# Minibinder variants against a bacterial TOBE domain-containing protein

The binder covered a surface of strands and loops on a bacterial TOBE domain-containing protein, including its C-terminal strand and the short helix preceding it. This surface mixed hydrophobic and charged side chains.

Target sequence: MNILKGEIENIKVSGSLSLVHINVLKTRISAIVIDTPKTEPFLKIGNNIDVVFKETEVIIGKGIHHNISMQNKFIGNILSIESRDLLSKLVVNTSVGKITSIITTNAVKQLELEIGTEVTAMVKTNEIMLSE

Starting 75-residue minibinder: GRREYRRTRTLESGEVVTFTFIPYGDLVGVSVADAAGPARYRFSLEARLEEDDEPLLRRLVEEAADRLRLRLRPQ

The predicted pose of the binder on its target:
């Protein structure tokens, strides 16, 4: 699990759906939850929370410019690559800390990813879990 | 109020966990509470949960547990 410590800075409510903006080291993270401040008092501006997401849900894009619908993007450099036959584990150093991604070894080869390569780690808003 | 579906399971560690599912179209809001010292998780899964559908709820419990890396005791 990737775990980032943040603070809720904004909540936009529509029906039973909330778009939660979390500040993590001056970076905004966006999460969609099916809950509201009325039904979940933990959803309150100023509250500290953990932002949690799986390594397998982290997409790696080579470079820093991506015209893609991903709202959570973390630019950084690859610190390590651990490759097995089919899957590779990457650690990326970013402004929000180290982010781990598990992608196919074929993707590592096709993108020519190496230690030091500048990449963007990305995760969808609905793949974010919030923990208090 | 809103519709909620709850299922309680025991982890292999012996801890008791409650899964709460909140339908929202093609998504389901998931809340996980730990009775012993709750780490509360909130996320969504892809499913259309329109009624008390036991086979679907069982699959959603397994999917939620897998996503959180929780080891459930067999039923």
């Amino acid at each position: 699990m990737n775990i980032l410590k943040g603070e809720i800075e904004n909540i936009k409510v529509s029906g039973s759906l909330s778009l939660v903006h979390i500040n993590v080291l001056k970076t905004r993270i966006s999460a969609i939850v099916i809950d509201t401040p009325k039904t979940e008092p933990f959803l309150k501006i100023g509250n500290n929370i953990d932002v949690v997401f799986k390594e397998t849900e982290v997409i790696i894009g080579k470079g820093i410019h991506h015209n893609i619908s991903m709202q959570n993007k973390f630019i950084g450099n690859i610190l390590s690559i651990e490759s097995r036959d089919l899957l590779s584990k990457l650690v990326v150093n970013t402004s929000v800390g180290k982010i781990t991604s598990i992608i196919t070894t074929n993707a590592v080869k096709q993108l020519e990813l190496e230690i030091g390569t500048e990449v963007t780690a990305m995760v969808k808003t609905n793949e974010i879990m919030l923990s208090e | 109020g809103r519709r909620e579906y709850r299922r309680t399971r025991t982890l292999e560690s012996g801890e008791v966990v409650t899964f709460t599912f909140i339908p929202y179209g093609d998504l389901v809001g998931v809340s996980v509470a730990d009775a012993a010292g709750p780490a509360r998780y909130r996320f969504s899964l892809e499913a259309r949960l329109e009624e008390d559908d036991e086979p679907l709820l069982r699959r959603l419990v397994e999917e939620a547990a897998d996503r959180l890396r929780l080891r459930l005791r067999p039923q």

All structures and binding changes came from a model's predictions, and none was measured. Each step was compared with the parent, the best design up to that point.

## Step 1: Ser44Val + Arg69Asp

Binder Ser44, on strand 4, hydrogen-bonded to the backbone of target Asn126, and loop residue Arg69 formed a salt bridge with target Glu55. Mutating both gave a large predicted gain, and the variant became the parent.

Val44 packed against target Ile32, Ile34 and Asn126, while Asp69 paired with target Lys54. Hydrophobic burial and the new charge pair may both have helped.

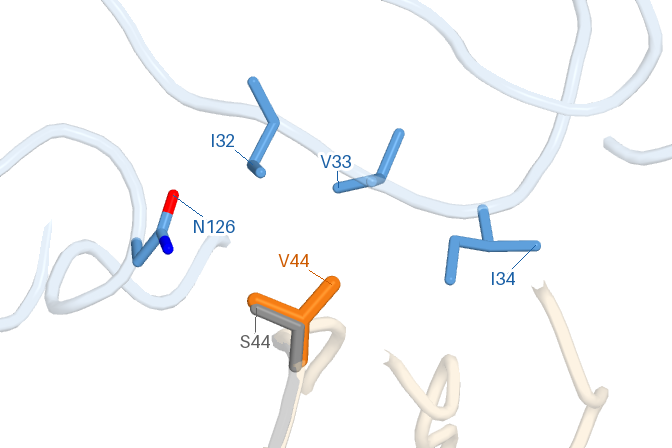
Ser44Val beside target Ile32, Ile34 and Asn126, with the old side chain gray, the new one orange and target residues blue. These views use one predicted model apiece and draw its polar contacts as dashes; the description keeps to bonds found in a majority of the models.

## Step 2: Ile22Thr + Tyr24Gly

Both strand 2 residues touched target Ile34, and Tyr24 also reached target Ser16 and Leu17. The variant came out far behind in the prediction. It could not be placed reliably on the target, plausibly because too much nonpolar surface had been removed.

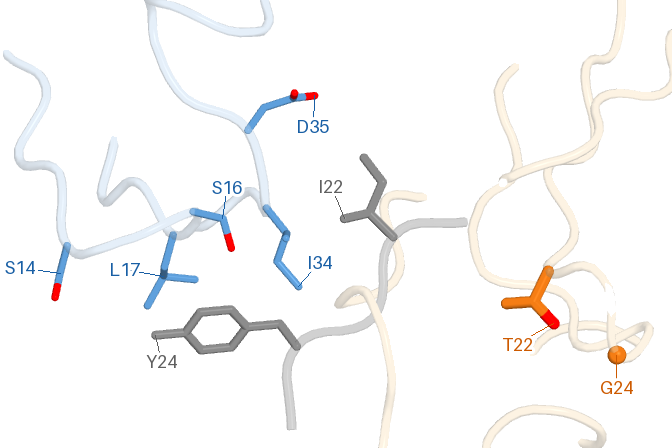
Ile22Thr + Tyr24Gly, overlaid on the parent's pose, near target Ser16, Leu17 and Ile34.

## Step 3: Arg2Ala

Arg2, in a binder loop, formed a salt bridge with target Asp35 and touched target Thr39. Predicted affinity was essentially unchanged, and the parent was retained. Alanine made no lasting contact, suggesting that this salt bridge was dispensable.

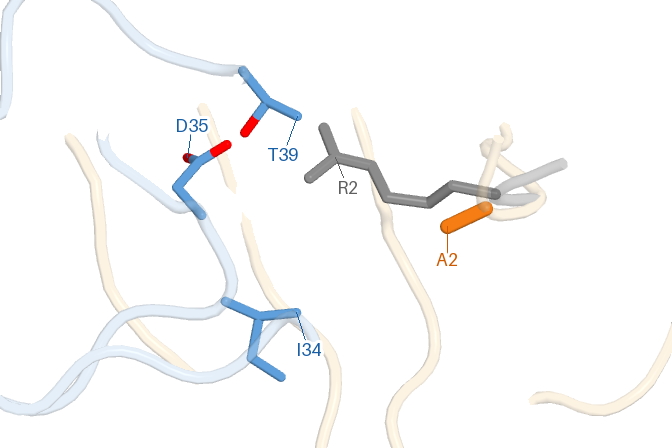
Arg2Ala near target Asp35 and Thr39.

## Step 4: Arg42Pro + Asp69Leu

On strand 4, binder Arg42 paired with target Glu40 and Glu132, touched target Phe42 and shared a backbone hydrogen bond with target Leu130. Asp69 paired with target Lys54. The predicted effect was strongly negative, with no reliable binding pose. Both charges were removed, and proline, lacking an amide hydrogen, probably disrupted strand pairing.

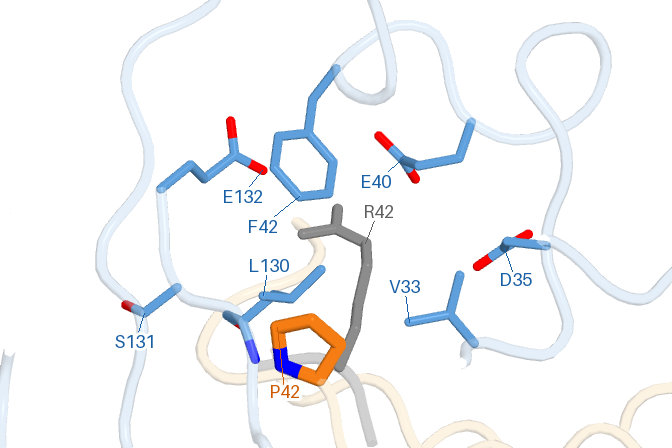
Arg42Pro, overlaid on the parent's pose, near target Glu40, Leu130 and Glu132.

## Step 5: Phe43Trp + Asp69Gln

Phe43, on strand 4, rested against target Met129, while Asp69 engaged target Lys54. The modelled interaction got weaker. Trp43 still reached that methionine, but Gln69 had no stable partner, and binder Asp66 and Arg67 each lost a hydrogen bond. Either the bulkier ring or the lost lysine contact could have been responsible.

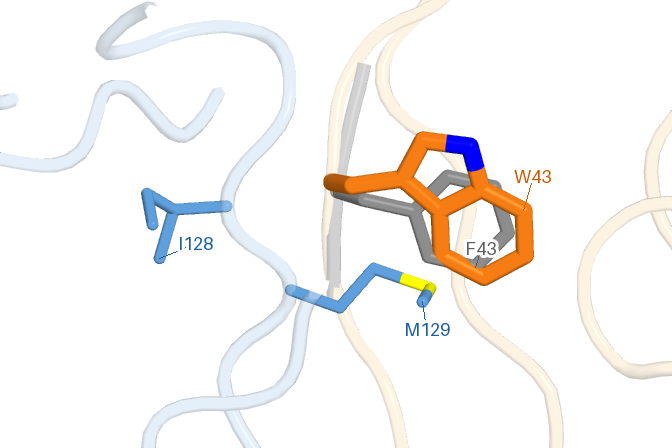
Phe43Trp beside target Ile128 and Met129.

## Step 6: Phe43Gly + Arg67Lys

Both residues touched target Met129. Arg67, on the binder's helix, also paired with target Glu127 and hydrogen-bonded to the target backbone at Asn126 and Glu127. Predicted affinity decreased.

Lys67 kept the salt bridge but not the backbone bonds, and Gly43 only grazed the target. Binder Val30 now reached target Met129, perhaps partly compensating for the missing ring.

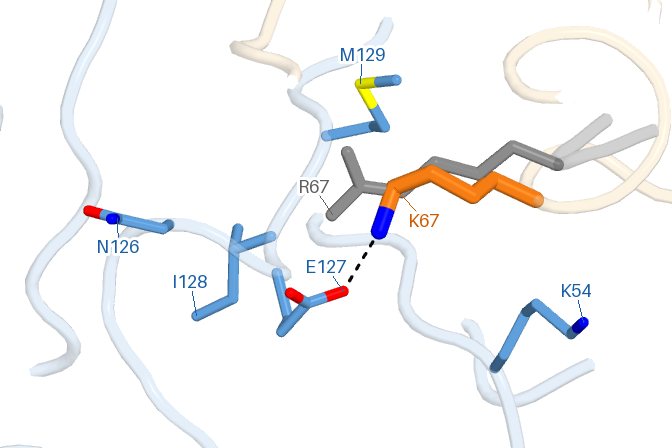
Arg67Lys near target Lys54, Glu127 and Met129.

## Step 7: Tyr24Ile

Binder Tyr24 lay against target Ser16, Leu17 and Ile34. Isoleucine produced a large predicted loss. It kept two of those contacts but missed Leu17, suggesting that a shorter side chain branched at the β-carbon fitted this patch poorly.

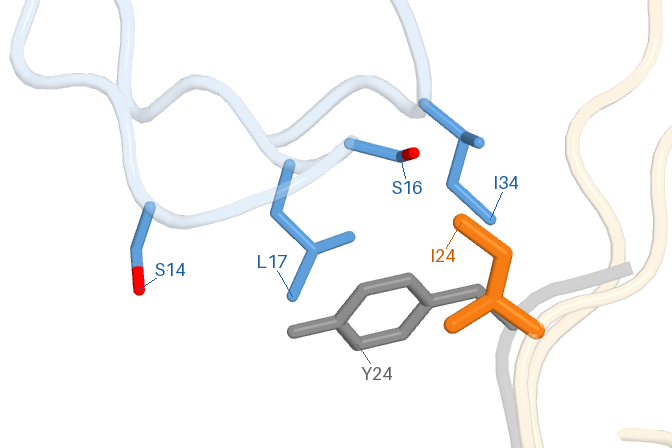
Tyr24Ile beside target Ser16, Leu17 and Ile34.

## Step 8: Tyr24Leu

Leucine next replaced the same tyrosine over target Ser16, Leu17 and Ile34. This variant came out about level in the prediction and was not carried forward. Leu24 lost Ser16 but held Leu17 and Ile34, so reaching Leu17 appeared to matter more than aromaticity.

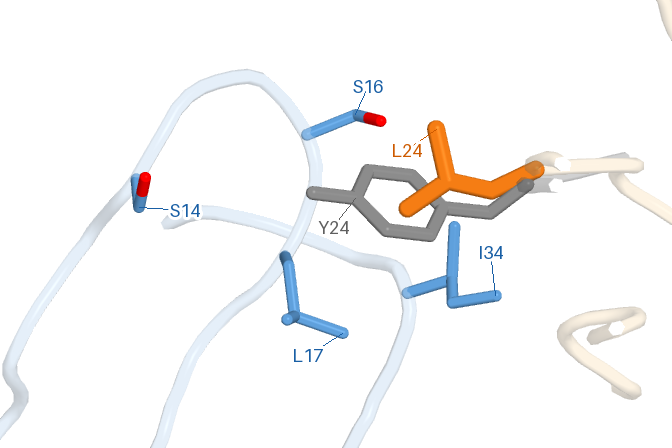
Tyr24Leu beside target Ser16, Leu17 and Ile34.

## Step 9: Leu68Tyr

From the binder's helix, Leu68 packed against target Met129. With tyrosine, the modelled interaction got much weaker. The methionine contact persisted, and only the contact of binder Tyr24 with target Ser16 disappeared, leaving the result largely unexplained. The larger, more polar ring may have fitted badly.

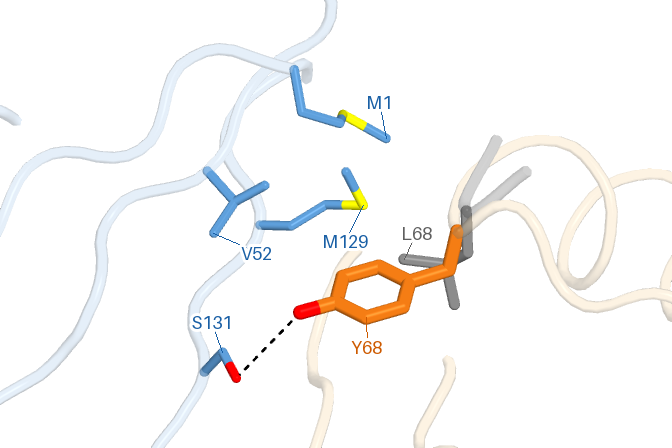
Leu68Tyr near target Val52, Met129 and Ser131.

## Step 10: Leu27Trp

Leu27, on binder strand 3, only brushed target Ile34. The predicted effect was neutral, and leucine was retained. Trp27 reached target Asn126, but a ring against this polar residue apparently added little.

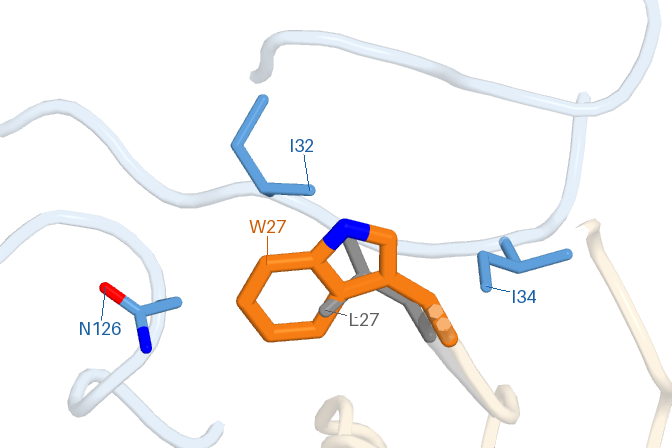
Leu27Trp near target Ile32, Ile34 and Asn126.

## Step 11: Ser31His

Ser31, also on strand 3, had no consistent contact with the target. Predicted affinity increased with histidine, and this variant became the parent.

His31 packed against target Asp35 and hydrogen-bonded to it, while binder Arg2 lost its salt bridge there. The longer side chain probably brought a donor within reach of the carboxylate.

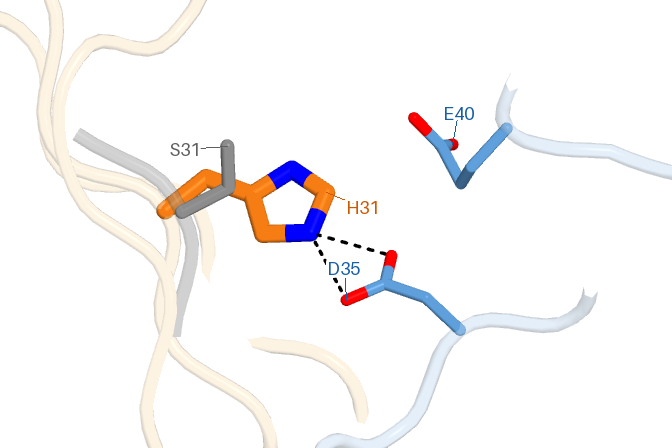
Ser31His beside target Asp35 and Glu40.

## Step 12: Tyr24Thr + Arg67Ala

In this parent, Tyr24 covered target Ser16, Leu17 and Ile34 and hydrogen-bonded to the backbone of target Ser14. Arg67 engaged target Asn126, Glu127 and Met129. The result was a large predicted loss.

Thr24 bonded to target Ser16 and touched Ile34 but missed Leu17, while Ala67 made only glancing contacts. Losses at both sites likely contributed.

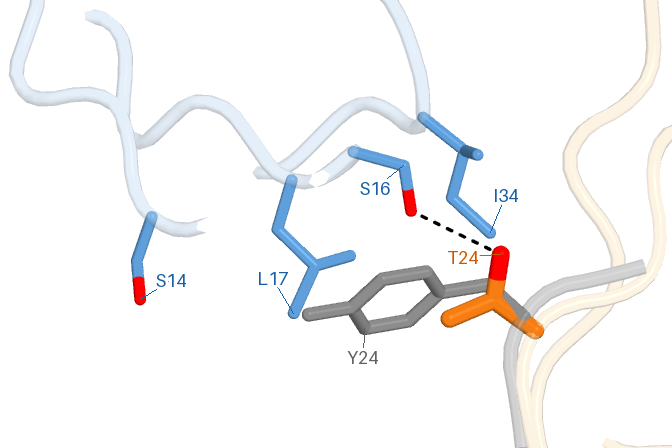
Tyr24Thr near target Ser14, Ser16, Leu17 and Ile34.

## Step 13: Gly29Phe + Val44Tyr

Gly29, on strand 3, scarcely reached target Ile34, whereas Val44 sat against target Ile32, Val33, Ile34 and Asn126. Predicted affinity decreased sharply.

Phe29 gained contacts with target Leu17, Ile32, Val33 and Ile34, but Tyr44 kept only Ile32 and Asn126. Two large rings may have crowded a patch that valine already filled.

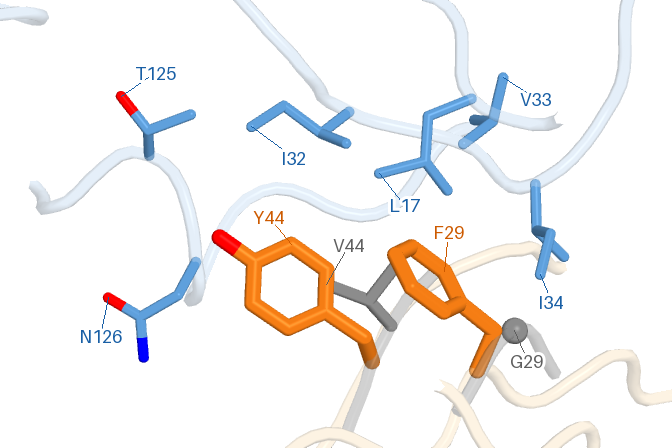
Gly29Phe + Val44Tyr near target Leu17, Ile32, Ile34 and Asn126.

## Step 14: Phe43Tyr + Arg67Glu

Binder Phe43 and Arg67 both contacted target Met129, and the arginine also bonded to target Asn126 and Glu127. The variant came out far behind in the prediction. Both new residues still touched the methionine, but Glu67 sat close to target Glu127. Charge repulsion was a likely cause, although the added hydroxyl could also have contributed.

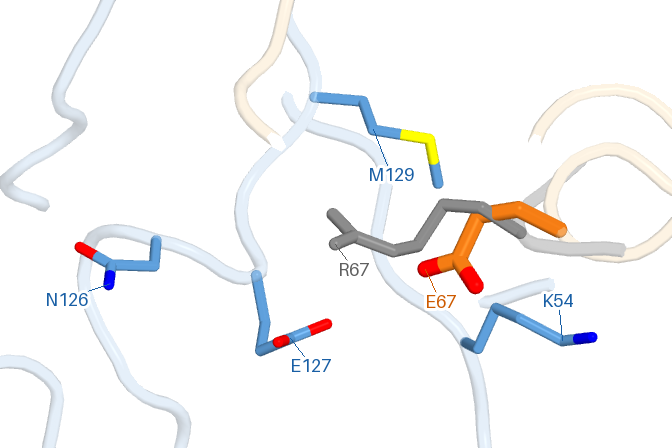
Arg67Glu near target Lys54, Glu127 and Met129.

## Step 15: Tyr24Ala + His31Lys

Tyr24 contacted target Ser14, Ser16, Leu17 and Ile34, and His31 bonded to target Asp35. The predicted effect was negative. Ala24 retained only Ile34, while Lys31 formed a salt bridge with the aspartate. Lost packing was a plausible cause, though neither mutation was tested alone.

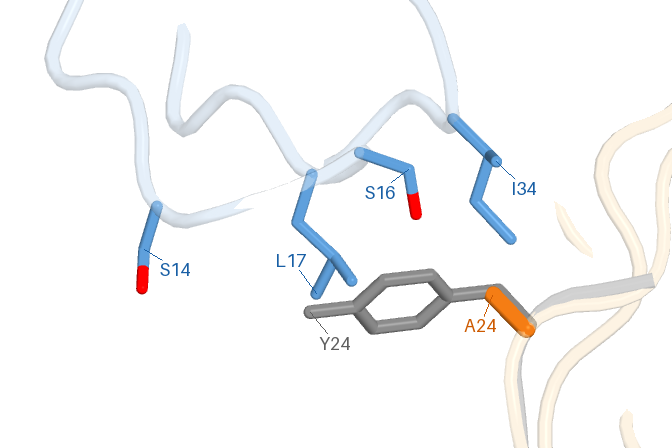
Tyr24Ala near target Ser14, Ser16, Leu17 and Ile34.

## Step 16: Ala39Val + Asp69Asn

In the binder's loops, Ala39 grazed target Glu132, and Asp69 touched target Met1 and paired with target Lys54. The variant came out ahead in the prediction and became the parent.

Val39 remained marginal, Asn69 hydrogen-bonded to the lysine, and binder Arg42 gained a salt bridge with target Asp35. These contacts did not reveal which mutation helped.

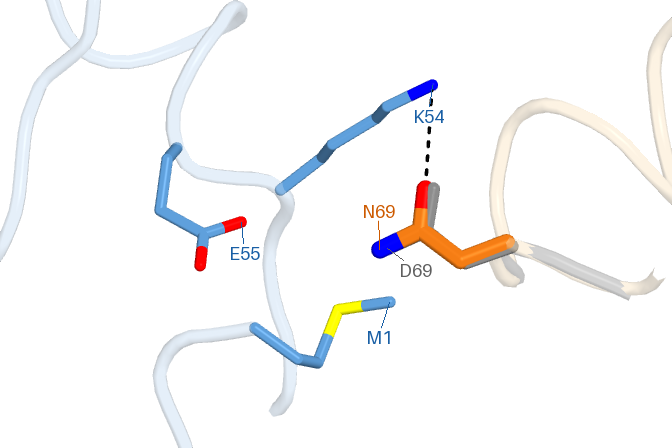
Asp69Asn near target Met1, Lys54 and Glu55.

## Step 17: Arg42Lys + Phe43Pro

Binder Arg42 paired with target Asp35, Glu40 and Glu132, touched target Phe42 and bonded to the backbone of target Leu130. Phe43 rested on target Met129. The modelled interaction got far weaker, and no dependable pose emerged. Proline may have distorted strand 4, and lysine is less suited than arginine to bridging several carboxylates.

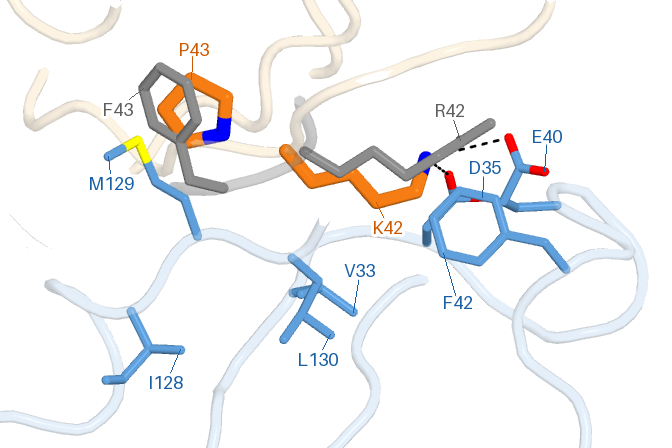
Arg42Lys + Phe43Pro, overlaid on the parent's pose, near target Asp35, Glu40, Met129 and Leu130.

## Accumulated mutations: Ser31His + Ala39Val + Ser44Val + Arg69Asn

The step 16 variant, which also carried Val44 from step 1 and His31 from step 11, ranked best overall. It had a confidently modelled interface and a large predicted gain over the start.

Final sequence: GRREYRRTRTLESGEVVTFTFIPYGDLVGVHVADAAGPVRYRFVLEARLEEDDEPLLRRLVEEAADRLNLRLRPQ

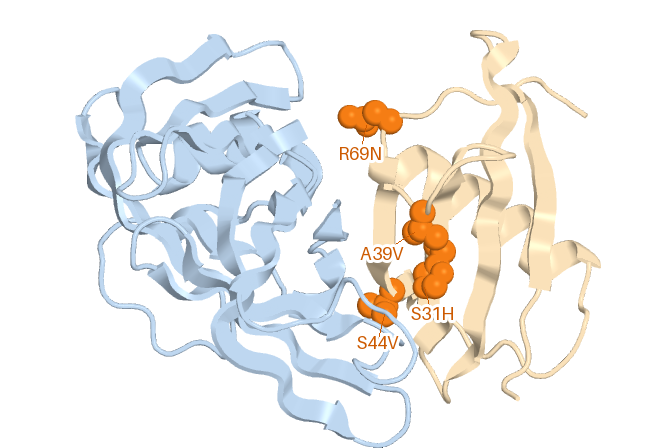
The final complex, with the target pale blue, the binder pale orange and side chains differing from the start as orange spheres.

## What the predictions favored

The predictions favored a binder whose strand 4 paired with the target backbone at Leu130, with arginine at binder position 42 facing target Asp35, Glu40 and Glu132. Binder Phe43, Arg67 and Leu68 surrounded target Met129, and Arg67 also supplied a positive charge for target Glu127.

The hydrophobic patch around target Leu17, Ile32 and Ile34 was best covered by compact Val44, Ile22, and tyrosine or leucine at binder position 24. Polar partners completed the interface: histidine at 31 for target Asp35, and asparagine or aspartate at 69 for target Lys54. Binder positions 2 and 27 tolerated the changes tried.

Single mutations argued against isoleucine at 24 and tyrosine at 68. With less certainty, predictions for paired mutations disfavored proline in strand 4, small residues at 24, replacing Phe43 or Arg67, and large rings at both 29 and 44.